Reshaping a minibinder against a Borreliaceae cytosolic protein

The starting design is a helical minibinder of 78 residues, and the model cannot say with confidence how it sits on its target, a cytosolic protein from Borreliaceae or possibly one domain of it. All structures and binding outcomes here are computed predictions, and none has been measured in an assay.

The target sequence is MILISFNLNEERLSKSIDLSLSTRDLLIDIFYSGEQNFIENMNKKFSLVLLDLKPIYSSLVPAFMLNGRNIITVEGLKNTTFYETLIKVLLENDFGFCTNCFSSNVLLFYYLLKRKVIIRTDILGYYNTLKCHCLDVNTFLELYLQLEELERK

The starting binder sequence is GDEEFIEKAKNFQLGVVEEAIEAKGGSLTDEEFDEVADKLQEIALEDNEALLRGEDAIDAQDRAADKYEELAKEVRAN

The predicted pose of the binder on its target:
């Protein structure tokens, strides 16, 4: 057991953890011990979070690596203009992500937008990483480009 | 499958921590642990980025394993 201290959506937390614990398992534990803000829309293979503003597969990063770092989940983005714009784009296109991929798509779009990715082949390079069948490649591209255009203004 | 892939990556990372602990006589200071963890994080983030961009998972894991092994050699030497 080791003691780590980190920020989860701007809230400072300290946890005693086993060295073998994944970030995903830790976040699930926090969800169970706290509020029901953490949505059970995680696919174990594709559960993205932002670690210091970079997307990671939370199952592939040990929780001990979070010490001194910042984690953002989709819950931490819900009060942002980015999230409001994304919801508007989804509603205008009569589209909804499935519960398994919602968090990962939101966080991936946020990441791509912050990096100002606008070249179609670069955007499409990220499509296959989601491993989600609810969203075809043309829809992925159209939703992101609409979001990017609105956020540019 | 995917569970075995995830466990293998975790075992490489834990192996580096164990080598660092042994090299320092059975314990690490907070600063020593943070240094090893930062280097491990760099490798994990690079591997994660490659997977995120759709690189072949076996190729990415083999490359990451080489980097973890090199880091283990560095921590043994110190």
């Amino acid at each position: 057991m080791i003691l780590i201290s980190f920020n989860l959506n701007e809230e400072r937390l300290s946890k005693s953890i086993d060295l073998s614990l994944s970030t995903r398992d830790l976040l699930i534990d926090i969800f169970y011990s706290g509020e029901q803000n953490f949505i059970e829309n995680m696919n174990k293979k594709f559960s993205l979070v932002l670690l210091d503003l970079k997307p990671i597969y939370s199952s592939l990063v040990p929780a001990f690596m979070l010490n001194g770092r910042n984690i953002i989940t989709v819950e931490g983005l819900k009060n942002t203009t980015f999230y409001e714009t994304l919801i508007k784009v989804l509603l205008e296109n009569d589209f909804g992500f499935c519960t398994n991929c919602f968090s990962s798509n939101v966080l991936l779009f946020y990441y791509l937008l912050k990096r100002k990715v606008i070249i179609r082949t670069d955007i499409l390079g990220y499509y296959n990483t989601l491993k989600c069948h609810c969203l075809d490649v043309n829809t992925f591209l159209e939703l992101y480009l609409q979001l990017e255009e609105l956020e540019r203004k | 499958g995917d569970e075995e892939f995830i466990e293998k990556a975790k075992n490489f990372q834990l192996g580096v921590v164990e080598e660092a602990i042994e090299a320092k006589g059975g314990s690490l200071t907070d600063e020593e642990f943070d240094e090893v963890a930062d280097k491990l994080q760099e490798i994990a983030l690079e591997d994660n980025e490659a997977l995120l961009r759709g690189e072949d998972a076996i190729d990415a894991q083999d490359r990451a394993a080489d980097k973890y092994e090199e880091l283990a050699k560095e921590v043994r030497a110190n």

Each round mutates the current lead, meaning the best binder so far, and compares the result with it.

What does R53N do, replacing a long, positive arginine in the binder's second helix with a short amide? It is predicted to be deleterious. Neither version has a reliable placement on the target, so contacts cannot explain the difference. The starting design remains the current lead.

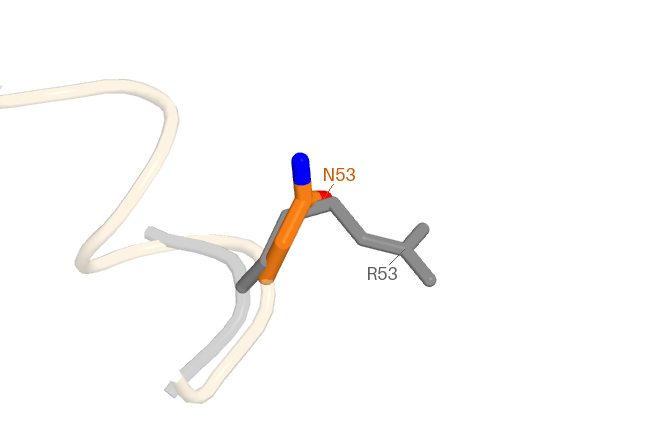
R53N is shown with the old binder laid onto the new pose, old side chain gray and new one orange, and no target residue (blue in other close-ups) near enough to draw. Here and below, any dashes link polar atoms that lie close in one sampled model; the text goes by what most predictions agree on, which may be fewer bonds.

How does L40F fare, putting an aromatic ring in place of a leucine in the same helix? The predicted effect is negative. The side chain stays hydrophobic while becoming larger and flatter, but the docking is still too uncertain to suggest a cause. The binder keeps Leu40.

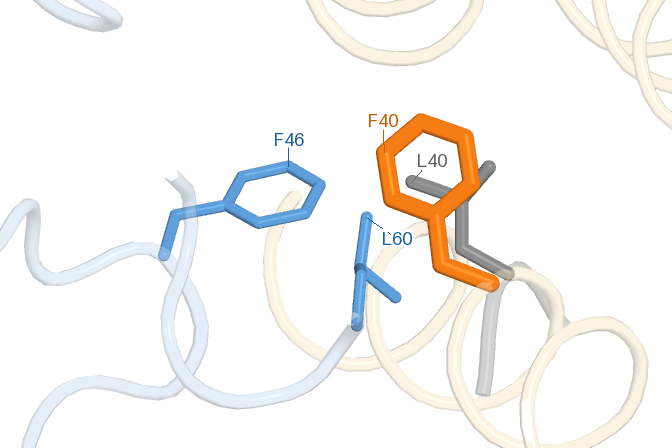
L40F is shown with target Phe46 and Leu60, the old binder laid onto the new pose.

What about I6N, which makes a hydrophobic position in the first helix polar? This variant is less likely to bind, by the model. With no dependable pose before or after, the result cannot be traced to a contact.

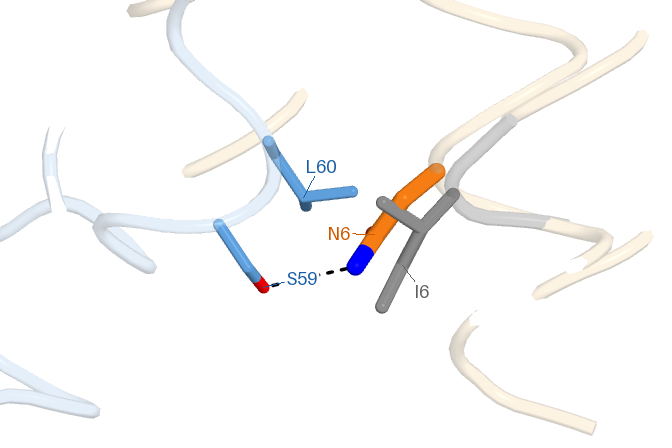
I6N is shown beside target Ser59 and Leu60.

How does I6T compare at the same position? It is predicted to be damaging too. Threonine keeps isoleucine's branching but is smaller and carries a hydroxyl. Both polar replacements suggest that binder Ile6 is useful for its hydrophobic bulk, though the complex remains too ill-defined to show how.

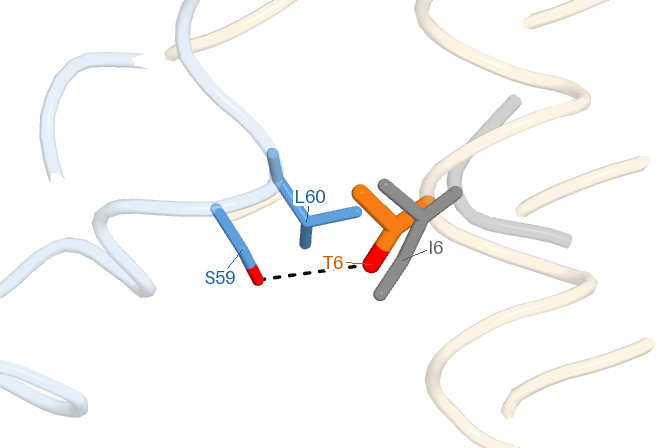
I6T is shown beside target Ser59 and Leu60.

What happens when D34Q and Q41W enter the second helix together? The predicted effect is strongly positive, and the binder now takes a well-defined position. Its Gln34 hydrogen-bonds to target Asn67, while its Trp41 lies against target Leu51, Ile56, Met65 and Arg69. A nonpolar side chain plausibly suits that largely hydrophobic patch, and an amide makes a natural partner for asparagine, but neither mutation can be credited alone. Both pass into the current lead.

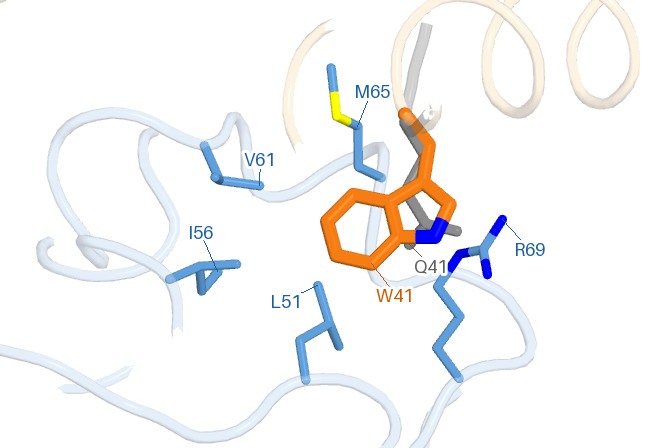
Q41W is shown among target Leu51, Ile56, Val61, Met65 and Arg69.

What comes of pairing D38E with N48D, also in the second helix? The pair is predicted to be severely deleterious, and the docking becomes uncertain again. In the current lead, binder Asp38 forms a salt bridge with target Arg69, and binder Asn48 touches target Ile56 and hydrogen-bonds to the backbone of target Tyr57. Glutamate keeps the charge but changes its reach, while aspartate lacks asparagine's hydrogen-bond donor. Either change could be responsible, and both are dropped.

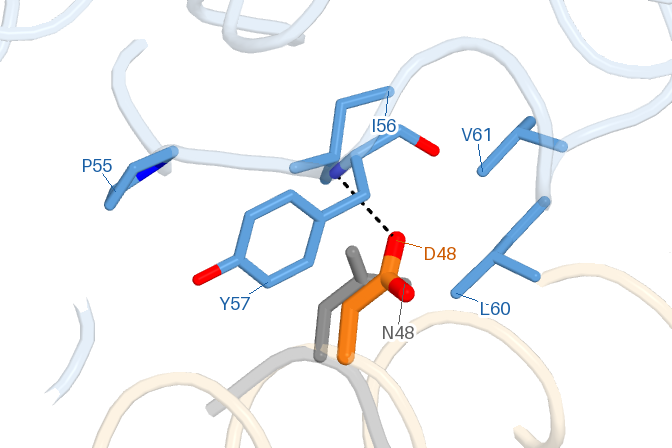
N48D is shown with target Pro55, Ile56, Tyr57, Leu60 and Val61.

How does the first helix take A9N? The mutation is predicted to be beneficial. Binder Ala9 only grazes target Leu60, whereas Asn9 rests against it and hydrogen-bonds to its backbone. The amide probably helps by reaching a main-chain group that a methyl cannot engage. Asn9 joins the current lead.

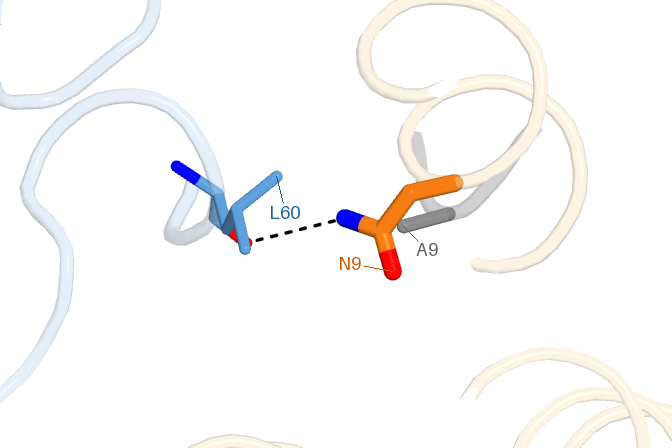
A9N is shown next to target Leu60.

What does N48F do, exchanging an amide in the second helix for a ring? The variant is less likely to bind, by the model. Binder Phe48 meets target Ile56, Leu60 and Val61 but cannot hydrogen-bond to the backbone of target Tyr57. Among other shifts, binder Leu51 loses Tyr57, and binder Gln13 loses its bond to the target Leu60 backbone. The added hydrophobic contact apparently does not repay these losses, and Asn48 stays.

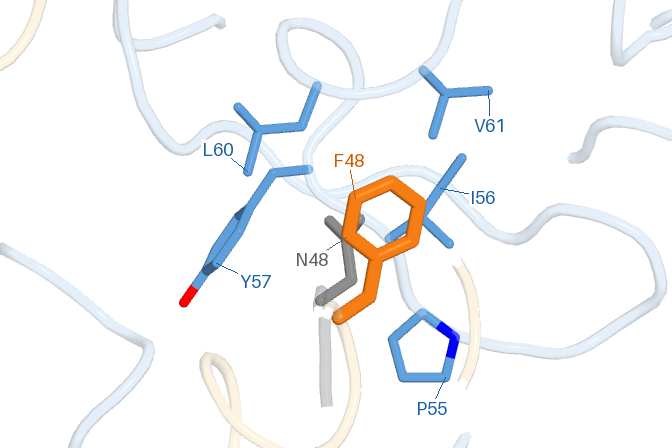
N48F is shown with target Pro55, Ile56, Tyr57, Leu60 and Val61.

Does D2E, lengthening an acid at the start of the first helix, change the outlook? It is predicted to be neutral. Binder Asp2 touches target Lys45 and Phe46, while Glu2 touches only Phe46, so the lysine contact seems to matter little here. The current lead is unchanged.

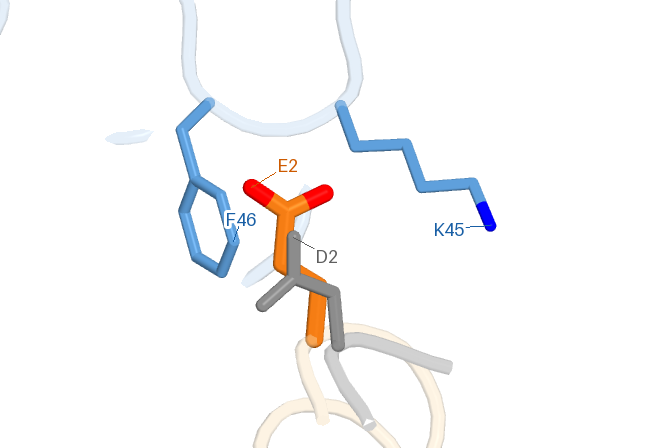
D2E is shown near target Lys45 and Phe46.

What follows from E49W, which puts a large aromatic side chain in the second helix? The predicted effect is negative. Binder Glu49 has no consistent partner at this stage, while Trp49 reaches target Pro55, Tyr111 and Tyr126. These added contacts do not explain the decline, a reminder that touching more of the target need not improve a design. Glu49 is retained.

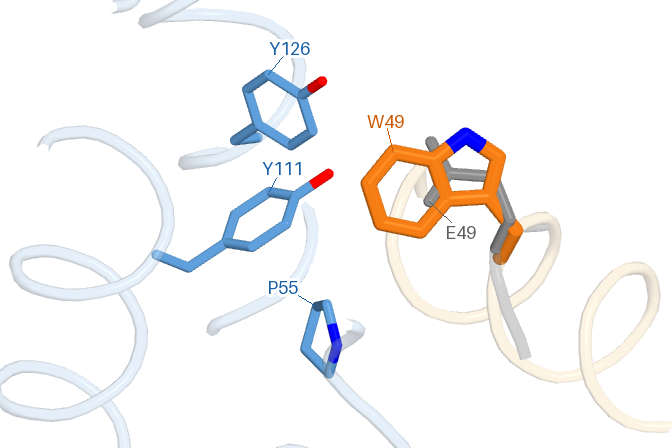
E49W is shown with target Pro55, Tyr111 and Tyr126.

How does L51A fare, a little farther along that helix? It is predicted to be highly damaging. Binder Leu51 leans on target Tyr57, whereas alanine only brushes target Tyr57 and Thr129. Leucine's reach probably lets it cover aromatic surface that a methyl leaves exposed, and the binder keeps it.

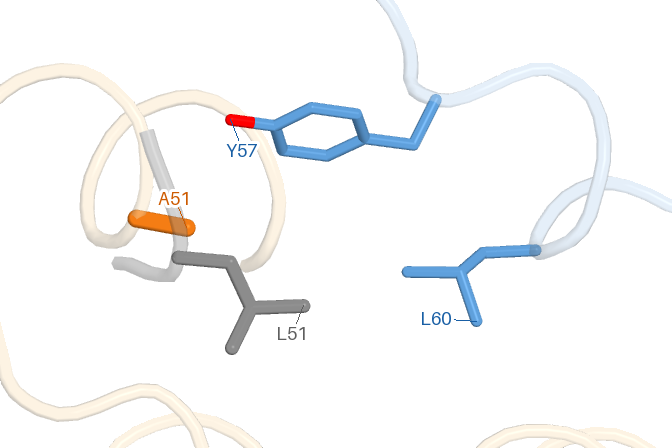
L51A is shown beside target Tyr57 and Leu60.

What about L40V, a swap of one branched hydrophobic residue for another in the second helix? This variant is much less likely to bind, by the model. Binder Leu40 contacts target Phe64, but the shorter valine makes no lasting contact. Lost reach, perhaps with valine's poorer fit in helices, seems to outweigh a new hydrogen bond from binder Lys10 to the backbone of target Ser20. Leu40 stays.

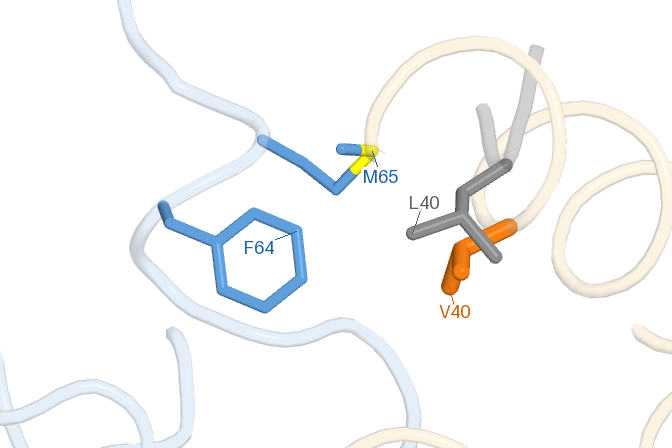
L40V is shown with target Phe64 and Met65.

What happens with L52E, which places an acid late in the second helix? The predicted effect is strongly negative. Binder Leu52 nestles among target Leu48, Pro55, Tyr57 and Thr129. Glu52 instead hydrogen-bonds to target Tyr111 and touches Tyr126, and in the first helix binder Phe5 and Asn9 lose packing contacts. A likely reading is that the mostly nonpolar site accommodates a charge poorly, shifting the binder. The mutation is discarded.

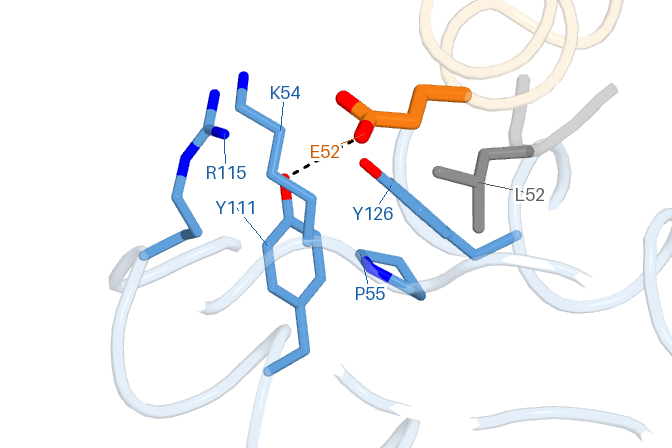
L52E is shown with target Lys54, Pro55, Tyr111, Arg115 and Tyr126, the old binder laid onto the new pose.

How do D2L and L14I work together in the first helix? They are predicted to be strongly deleterious. Binder Leu2 keeps target Phe46 but not Lys45, and binder Ile14 meets target Leu19 and Ser20 just as leucine does. Some packing is gained elsewhere, but binder Phe5 and Ile6 lose contacts and Asn9 loses its hydrogen bond. Isoleucine's branching near the backbone may nudge the helix, although the pair leaves the cause open. Neither mutation is kept.

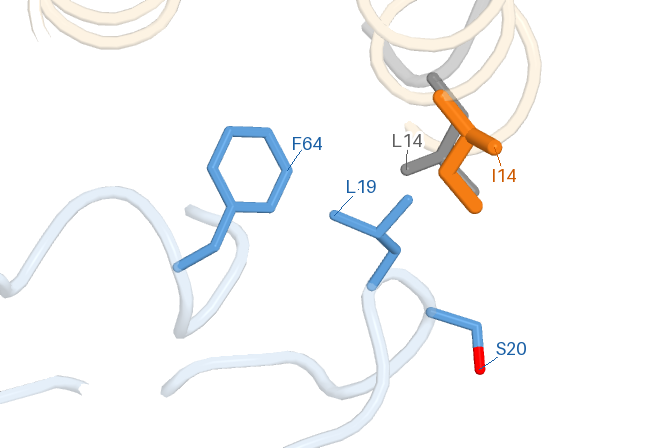
L14I is shown with target Leu19, Ser20 and Phe64.

What does N48A do, leaving a methyl at this second-helix position? The binder is far less likely to bind, by the model. Its Ala48 still touches target Ile56, but the hydrogen bond to the backbone of target Tyr57 is gone. Since small and large nonpolar replacements both fare worse, that bond is probably what makes Asn48 worth keeping.

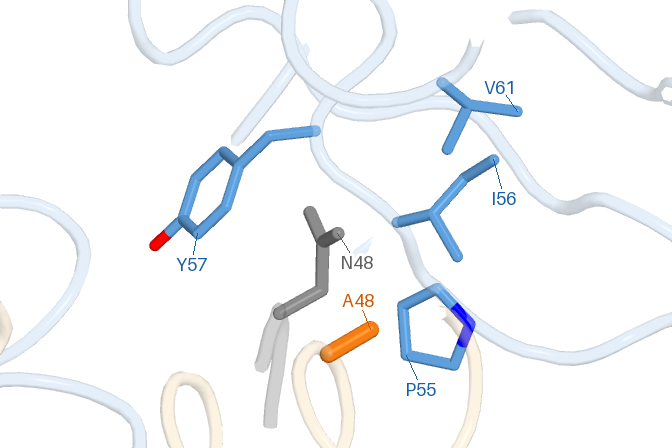
N48A is shown with target Pro55, Ile56, Tyr57 and Val61.

How does W41L fare, trading an aromatic side chain in the second helix for a smaller aliphatic one? It is predicted to be advantageous. Binder Leu41 keeps target Leu51, Met65 and Arg69 while giving up Ile56. Target Met65 loses binder Ala44 but gains binder Gln13 and Leu40, and binder Glu49 now hydrogen-bonds to target Tyr111. Leucine may cover the patch while letting its neighbors settle better, though the new Met65 contacts also appear in poorer variants and cannot be the whole reason. Leu41 enters the current lead.

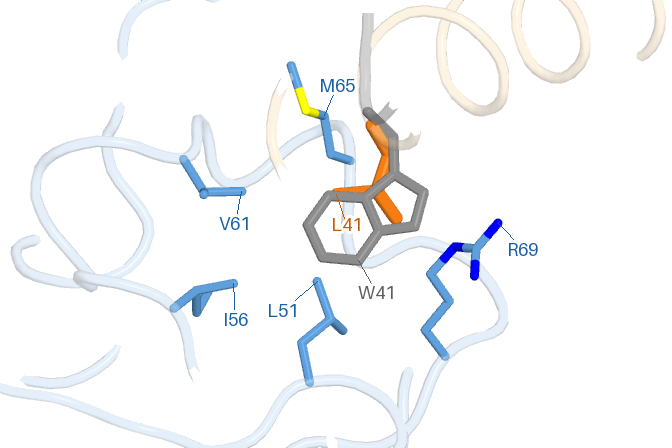
W41L is shown among target Leu51, Ile56, Val61, Met65 and Arg69.

What about L52Q, which brings an uncharged amide to the second helix? It is predicted to be tolerated, with no clear gain or loss. Binder Leu52 now lies against target Leu48, Pro55, Leu108, Tyr111 and Tyr126. Gln52 touches target Pro55, Tyr57 and Thr129, hydrogen-bonding to the Pro55 backbone and, through its own backbone, to Thr129. These bonds may offset the lost hydrophobic packing. The contrast with glutamate points to charge as the earlier problem, although that round used a different lead. Leu52 stays.

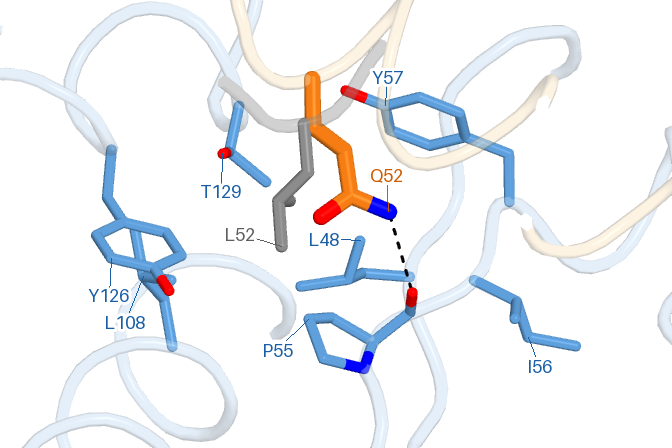
L52Q is shown with target Leu48, Pro55, Ile56, Tyr57, Leu108, Tyr126 and Thr129.

What does D2M do, making the start of the first helix more hydrophobic? It is predicted to be neutral. Binder Asp2 touches target Phe46, while Met2 finds no regular partner. Binder Phe5 also loses Phe46, and binder Gln34 gains a bond to the backbone of target Asn67. As with glutamate, position 2 appears to contribute little, and the current lead stands.

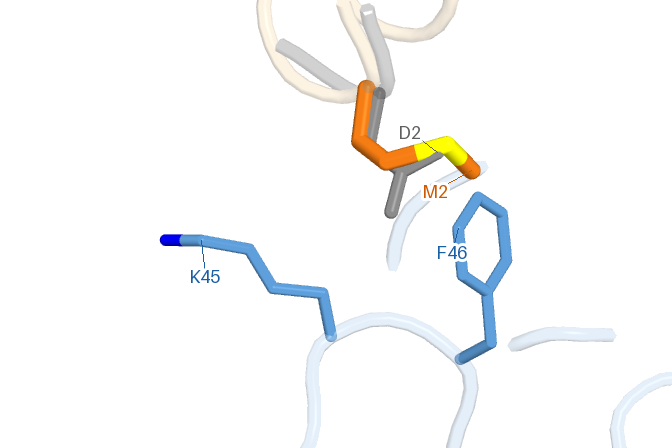
D2M is shown near target Lys45 and Phe46.

The best design overall comes from the W41L round and differs from the start by A9N, D34Q and Q41L. It is far more likely to bind than the starting design, by the model, and its interface is predicted with confidence.

Its sequence is GDEEFIEKNKNFQLGVVEEAIEAKGGSLTDEEFQEVADKLLEIALEDNEALLRGEDAIDAQDRAADKYEELAKEVRAN

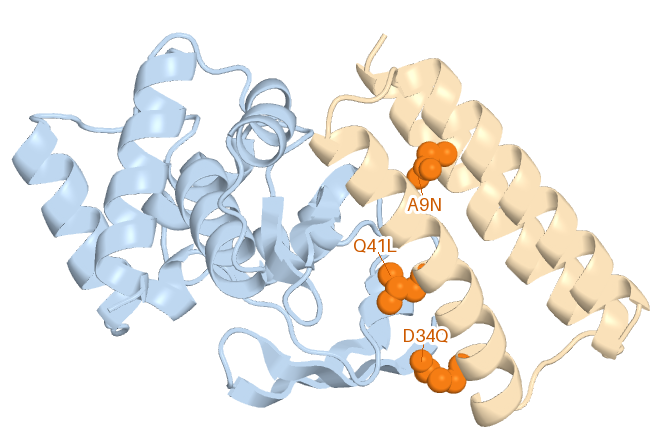
The final complex is shown with the target pale blue, the binder pale orange and the side chains that differ from the start as orange spheres.

Against this target, the predictions favor a row of leucines along the binder's second helix. Leu40 covers target Phe64 and Met65, Leu41 meets target Leu51 and Met65, binder Leu51 rests on target Tyr57, and Leu52 fills the site around target Leu48 and Pro55, where glutamine is also tolerated. In the first helix, binder Phe5 and Ile6 lie against target Phe46 and Leu60, and binder Leu14 against target Leu19, though their individual roles are less firmly established.

The predictions also favor short amides that reach the target's backbone, with binder Asn9 bonding to target Leu60 and binder Asn48 to target Tyr57. Binder Gln34 pairs with target Asn67, and binder Asp38 and Glu49 form salt bridges with target Arg69 and Arg115 respectively, although no round isolates the worth of these pairings.

By the model, the changes to avoid in the binder are shortening Leu40 or Leu51, removing the amide at 48, putting a negative charge at 52 and making Ile6 polar. Aromatic bulk is no shortcut either, since the smaller residue is preferred to phenylalanine at 40 and 48 and to tryptophan at 41 and 49. Position 2 leaves room for variation.